# Reshaping a minibinder against the sulfur carrier ThiS

ThiS is a small sulfur carrier protein of bacterial thiamine biosynthesis, here taken from Gammaproteobacteria. The binding site covers part of its β-sheet, a neighbouring loop and the beginning of a short helix.

The target sequence: MPKLSLNGEQITLLDLKSLSSLLDDQGYQSQKIAVAINGSFVPRSQYGETMVNDNDEVDVIQAVGGG

The starting binder, 82 residues long: SKKEEAKKLLKKLRKEAKEAAEKGDKESEKKVIKTFDELANVAKKEYSKGAKFFELMAEAVANMKPEVVEEIIEFFEAIINN

The binder meets the site with its third and fourth helices. Its Phe53 and Phe75 lie over the target's Ala34 and Ile61, while its Met57, Ala60 and Val68 gather around the target's Phe41. Salt bridges link binder Lys52 to target Asp59, and binder Glu71 and Glu74 to target Arg44.

Every structure and outcome here is a computational prediction, and no binding has been measured. Each design makes one or more replacements in the best design so far and is compared with it.

## Design 1

Changing methionine 64 to arginine, in a binder loop, is predicted to be neutral. Neither side chain keeps contact with ThiS. Elsewhere, binder Ile72 reaches target Phe41 and binder Lys52 loses its salt bridge to target Asp59. The starting sequence remains the best design so far.

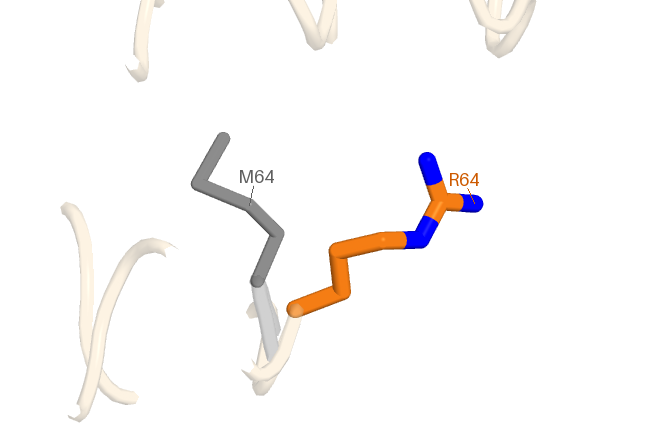
Methionine 64 to arginine, with no target residue near enough to draw; close-ups show the old side chain in gray, the new in orange and target residues in blue. The close-ups each come from a single predicted structure, whose polar contacts are dashed; some don't hold up in repeat predictions, and the text doesn't count them.

## Design 2

With glutamate 71 to leucine, in helix 4, predicted affinity is lower. The glutamate rests against the target's Phe41, Pro43 and Arg44, forming both a salt bridge and a backbone hydrogen bond with that arginine. Leucine can make neither polar interaction, which may be why this binder cannot be placed reliably. Glu71 stays.

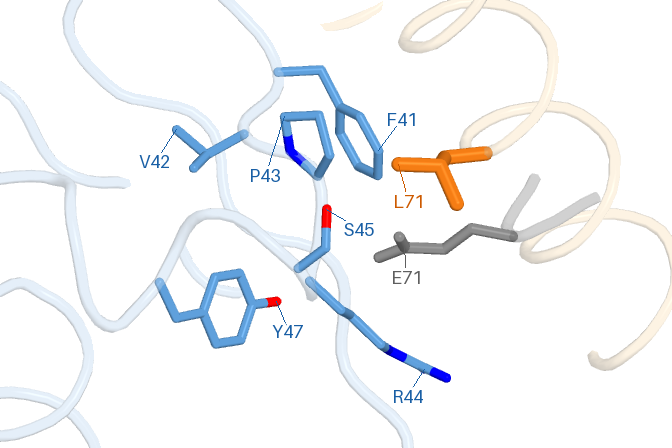
Glutamate 71 to leucine, beside target Phe41, Pro43 and Arg44.

## Design 3

The replacement of glutamate 16 to aspartate, in helix 1, ranks about level with the start. The charge is preserved, and neither residue engages the target. Target Phe41 gains contact with binder Ile72 and loses it with binder Glu71. The replacement is not kept.

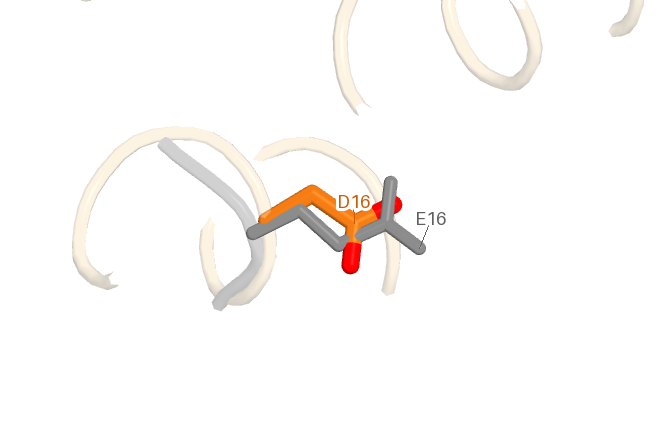
Glutamate 16 to aspartate, with no target residue close enough to show.

## Design 4

Changing leucine 56 to isoleucine, in helix 3, scores above the start. Leucine touches only the target's Gly39, whereas isoleucine also reaches Ala36 and Phe41. Binder Ile72 settles against Phe41 too. The two isomers are equally large and similarly hydrophobic, so shape is the likely explanation: branching nearer the backbone seems to fill this spot better. This becomes the best design so far.

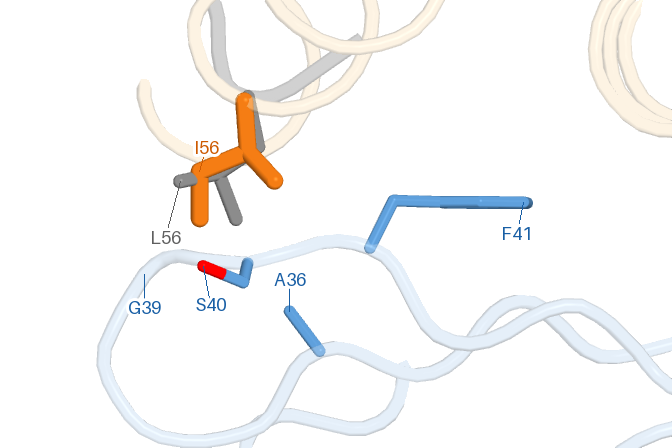
Leucine 56 to isoleucine, with target Ala36, Gly39, Ser40 and Phe41.

## Design 5

Glutamate 67 to isoleucine, in helix 4, is predicted to be deleterious. The glutamate accepts a hydrogen bond from target Ser45. Isoleucine has no polar group to offer and finds no lasting contact in exchange, which plausibly accounts for the drop. Glu67 is retained.

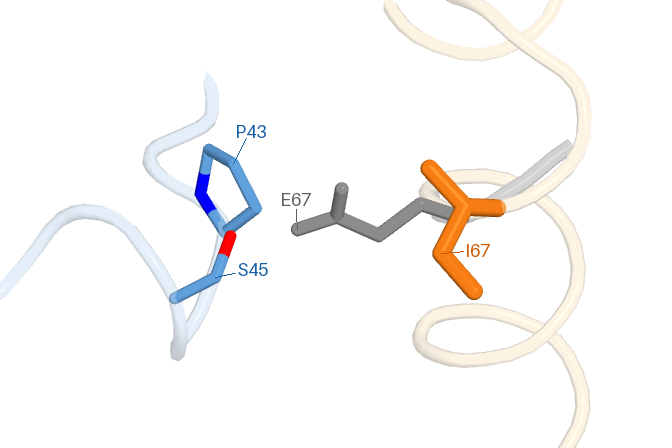
Glutamate 67 to isoleucine, near target Pro43 and Ser45.

## Design 6

The design with phenylalanine 75 to serine, in helix 4, ranks lower. The ring covers the target's Ile33, Ala34, Ile61, Gln62 and Ala63, while serine only grazes Ile33, Ala34 and Phe41. The binder shifts, making some new contacts, but its Val68 and Glu71 come away from target Phe41. A small polar side chain probably leaves too much of this largely nonpolar patch uncovered, and Phe75 stays.

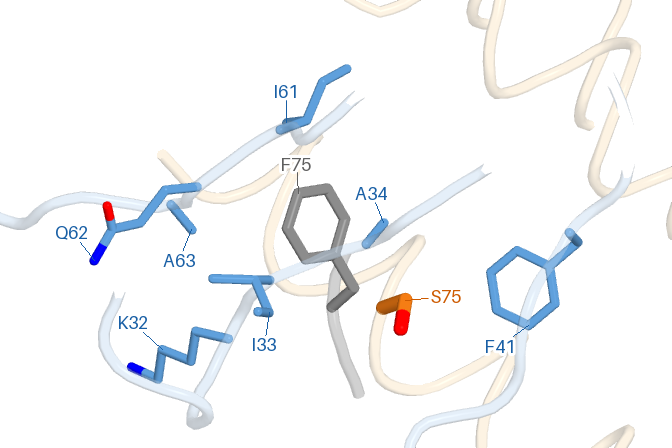
Phenylalanine 75 to serine, with target Ile33, Ala34, Ile61, Gln62 and Ala63.

## Design 7

Predicted affinity is lower for methionine 57 to isoleucine, in helix 3. Both side chains touch target Phe41, but binder Phe53, a helical turn away, loses contact with the target's Val35, Ala36 and Asp59. The stiffer, branched isoleucine may disturb how its neighbour sits on the sheet. Met57 is kept.

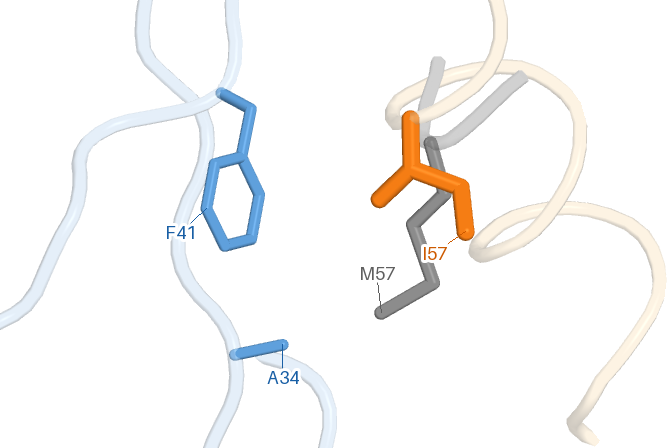
Methionine 57 to isoleucine, next to target Ala34 and Phe41.

## Design 8

Changing glutamate 71 to tryptophan scores far below the best design so far. Glutamate hydrogen-bonds to the backbone of target Arg44 and lies along Phe41 and Pro43; with tryptophan, no dependable binding arrangement emerges. Like leucine, it removes the carboxylate, and its bulk may add crowding. The replacement is dropped.

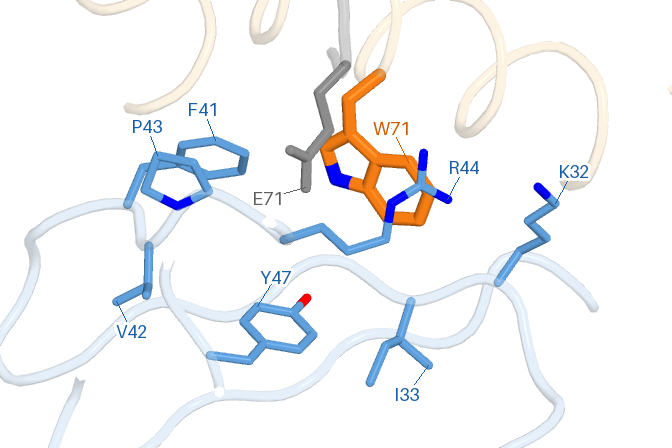
Glutamate 71 to tryptophan, among target Phe41, Val42, Pro43 and Arg44.

## Design 9

Alanine 60 to phenylalanine, in helix 3, is predicted to be strongly deleterious. Alanine's methyl group sits directly against target Phe41. Pairing aromatic rings is often favorable, but it takes space that is probably lacking here, and the modelled complex becomes uncertain. Ala60 stays.

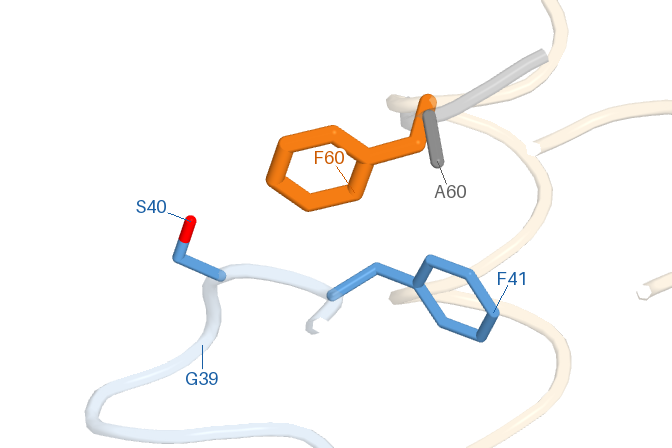
Alanine 60 to phenylalanine, facing target Gly39, Ser40 and Phe41.

## Design 10

Together, tyrosine 47 to isoleucine, isoleucine 56 to threonine and glutamate 74 to alanine rank lower. Binder position 47, in a loop, stays clear of the target. Thr56 trades isoleucine's contacts with target Ala36, Gly39 and Phe41 for a contact with Ser40 and a hydrogen bond to the Phe41 backbone. Ala74 gives up the salt bridge to target Arg44.

Binder Lys49 gains a salt bridge to target Asp59, but binder Phe53 loses much of its hold on the sheet. The new polar contacts apparently fail to cover the losses, though no single replacement can be blamed. None is kept.

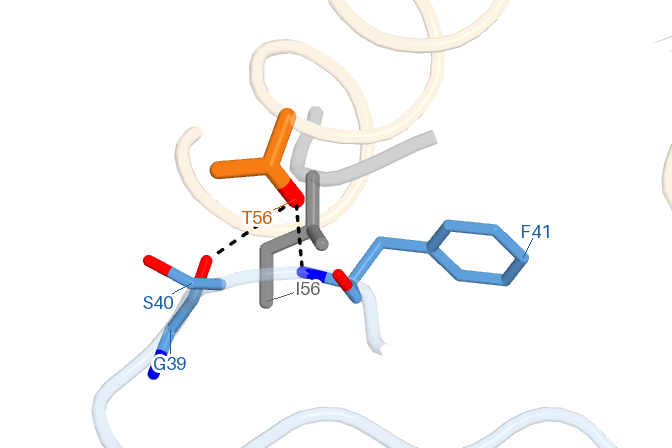
Isoleucine 56 to threonine, with the old binder laid onto the new pose beside target Gly39, Ser40 and Phe41.

## Design 11

Combining phenylalanine 53 to leucine, glutamate 67 to lysine and glutamate 71 to tyrosine makes predicted affinity much lower. Binder Phe53 had spread across the target's sheet from Ala34 to Ile61, and the glutamates had hydrogen-bonded to target Ser45 and Arg44. The new binder has no trustworthy placement. Both glutamates were costly to replace alone, so this says little about Leu53, and all three replacements are discarded.

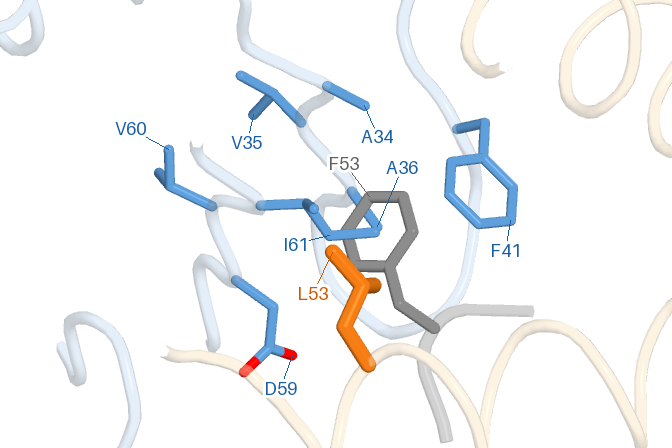
Phenylalanine 53 to leucine, over target Ala34, Val35, Ala36, Asp59 and Ile61.

## Design 12

With alanine 60 to isoleucine, the design ranks far lower. Alanine's close contact with target Phe41 gives way to an unreliable model of the complex. An aromatic and an aliphatic side chain have now fared alike here, suggesting that the limit is size. Alanine is retained.

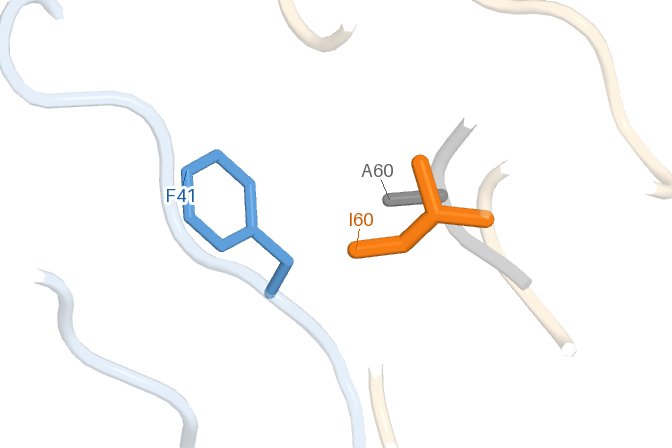
Alanine 60 to isoleucine, against target Phe41.

## Design 13

Phenylalanine 53 to valine, glutamate 67 to phenylalanine and phenylalanine 75 to tyrosine jointly score far below the best design so far. Valine shrinks a side chain that covered the sheet, Phe67 cannot hydrogen-bond to target Ser45, and Tyr75 brings a hydroxyl to the patch around target Ala34 and Ile61. Any of these could matter, but the binder's position is too uncertain to say which. The set is dropped.

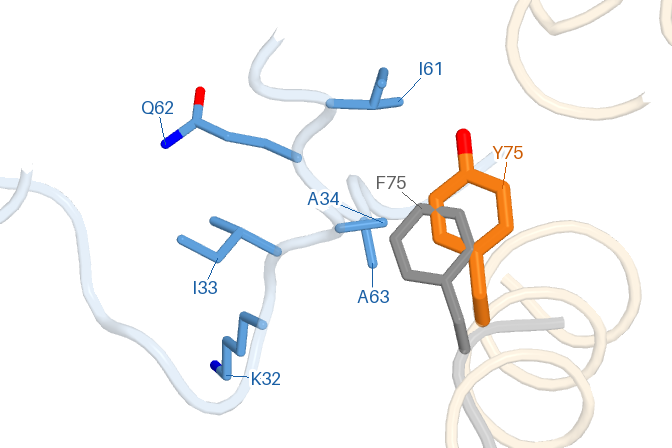
Phenylalanine 75 to tyrosine, with target Lys32, Ile33, Ala34, Ile61 and Ala63.

## Design 14

For isoleucine 56 to methionine, predicted affinity is lower. Methionine keeps the contacts with target Ala36 and Gly39 but misses Phe41, as the original leucine did. Reaching that ring with a compact, branched hydrophobic group appears to be what suits this position, so Ile56 stays.

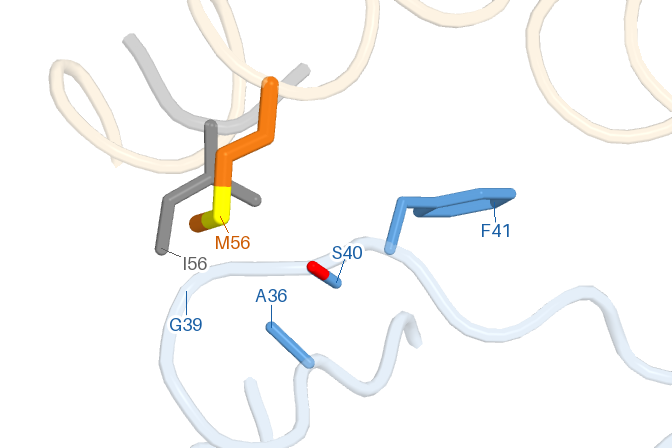
Isoleucine 56 to methionine, with target Ala36, Gly39, Ser40 and Phe41.

## Design 15

Glycine 50 to phenylalanine, in helix 3, is predicted to be beneficial. Glycine makes no stable contact, while the new ring lies against target Ile61. Binder Glu74 also gains a salt bridge to target Lys32. The ring probably buries extra hydrophobic surface, and replacing glycine may also steady the helix. This is the new best design so far.

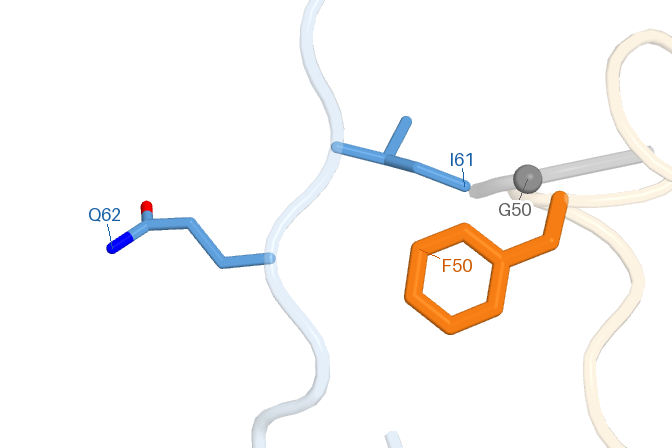
Glycine 50 to phenylalanine, beside target Ile61 and Gln62.

## Design 16

A design carrying lysine 3 to arginine, phenylalanine 53 to methionine and isoleucine 79 to leucine ranks far higher. Binder position 3, in helix 1, remains out of contact. Met53 meets the same target residues as the phenylalanine did: Ala34, Val35, Ala36, Asp59 and Ile61. Leu79, in helix 4, still touches target Ala63, and binder Ala78 newly reaches target Lys32.

Such similar contacts do not explain so large a gain. Flexible methionine might fit the sheet more closely, but no replacement is tested alone. All three carry forward into the best design so far.

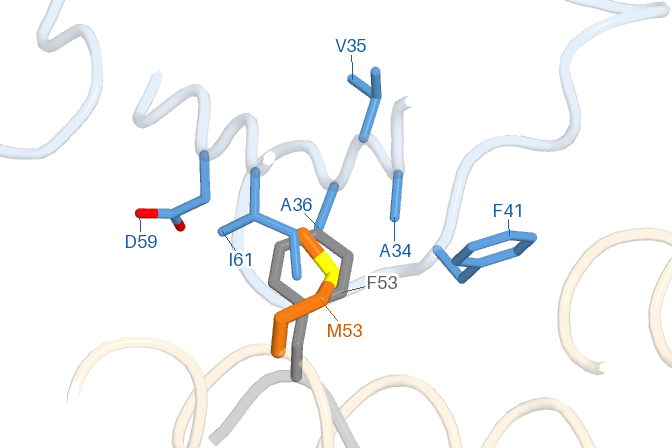
Phenylalanine 53 to methionine, over target Ala34, Val35, Ala36, Asp59 and Ile61.

## Design 17

Arginine 14 to leucine, methionine 64 to arginine and isoleucine 72 to leucine are together predicted to be strongly deleterious. Binder positions 14 and 64 are out of contact before and after, and Leu72 touches target Phe41 as isoleucine did. However, binder Met53 loses target Ala36 and Asp59, and binder Ile56 loses target Ser40. Helix 3 may be seated less well, though the responsible replacement is unclear. None is adopted.

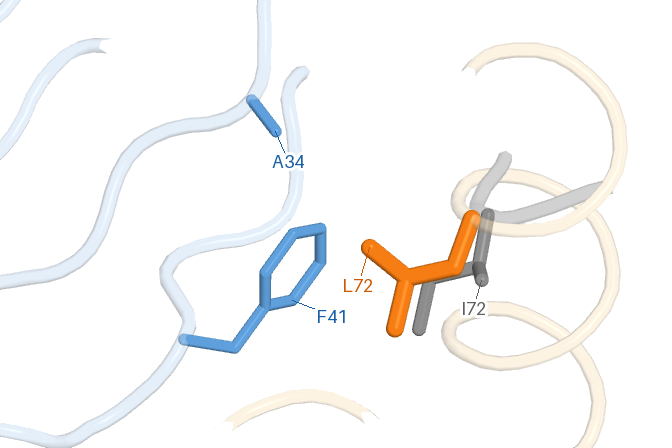
Isoleucine 72 to leucine, near target Ala34 and Phe41.

## Design 18

On its own, methionine 64 to arginine scores below the best design so far. Neither residue holds a contact with ThiS, so the interface offers no explanation. The same replacement was neutral in the starting binder, a reminder that an effect can depend on the surrounding sequence. Met64 stays.

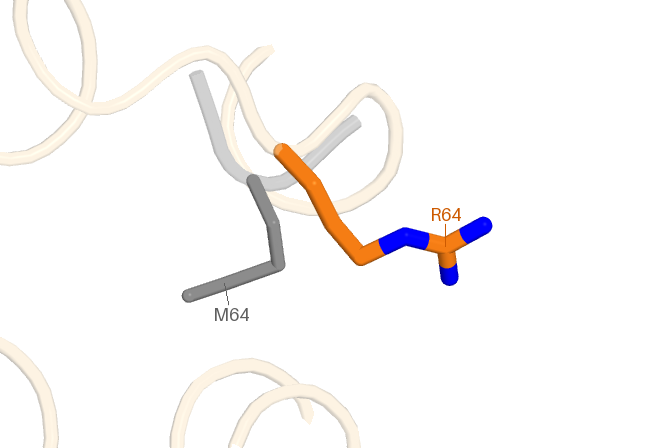
Methionine 64 to arginine, with no target residue within drawing range.

## The best design and what ThiS wants

Design 16 is the best overall, with a confidently modelled interface and predicted affinity far higher than at the start. It carries lysine 3 to arginine, glycine 50 to phenylalanine, phenylalanine 53 to methionine, leucine 56 to isoleucine and isoleucine 79 to leucine.

Its sequence: SKREEAKKLLKKLRKEAKEAAEKGDKESEKKVIKTFDELANVAKKEYSKFAKMFEIMAEAVANMKPEVVEEIIEFFEALINN

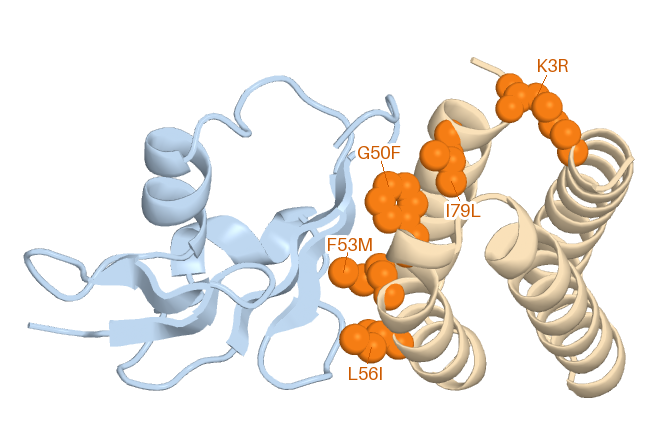
The final complex, with the target in pale blue, the binder in pale orange and side chains that differ from the start as orange spheres.

The predictions favor a closely fitted hydrophobic surround for target Phe41: isoleucine at binder position 56, methionine at 57 and a small alanine at 60, supported by Val68 and Ile72. Over the sheet near target Ala34 and Ile61, they favor large nonpolar side chains, with phenylalanine at binder positions 50 and 75. Met53 and Leu79 belong to the best combination, although their separate contributions are unknown.

At the polar edge, the models prefer glutamate at binder positions 67 and 71, hydrogen-bonding to target Ser45 and the Arg44 backbone. Binder Glu74 pairs with target Lys32 and Arg44, and binder Lys52 with target Asp59, though neither is tested alone.

The predictions argue against bulk at binder position 60, hydrophobic substitutes for Glu67 or Glu71, a small polar residue at 75, methionine at 56 and isoleucine at 57. In the best design they also disfavor arginine at 64, even though that position lies outside the interface.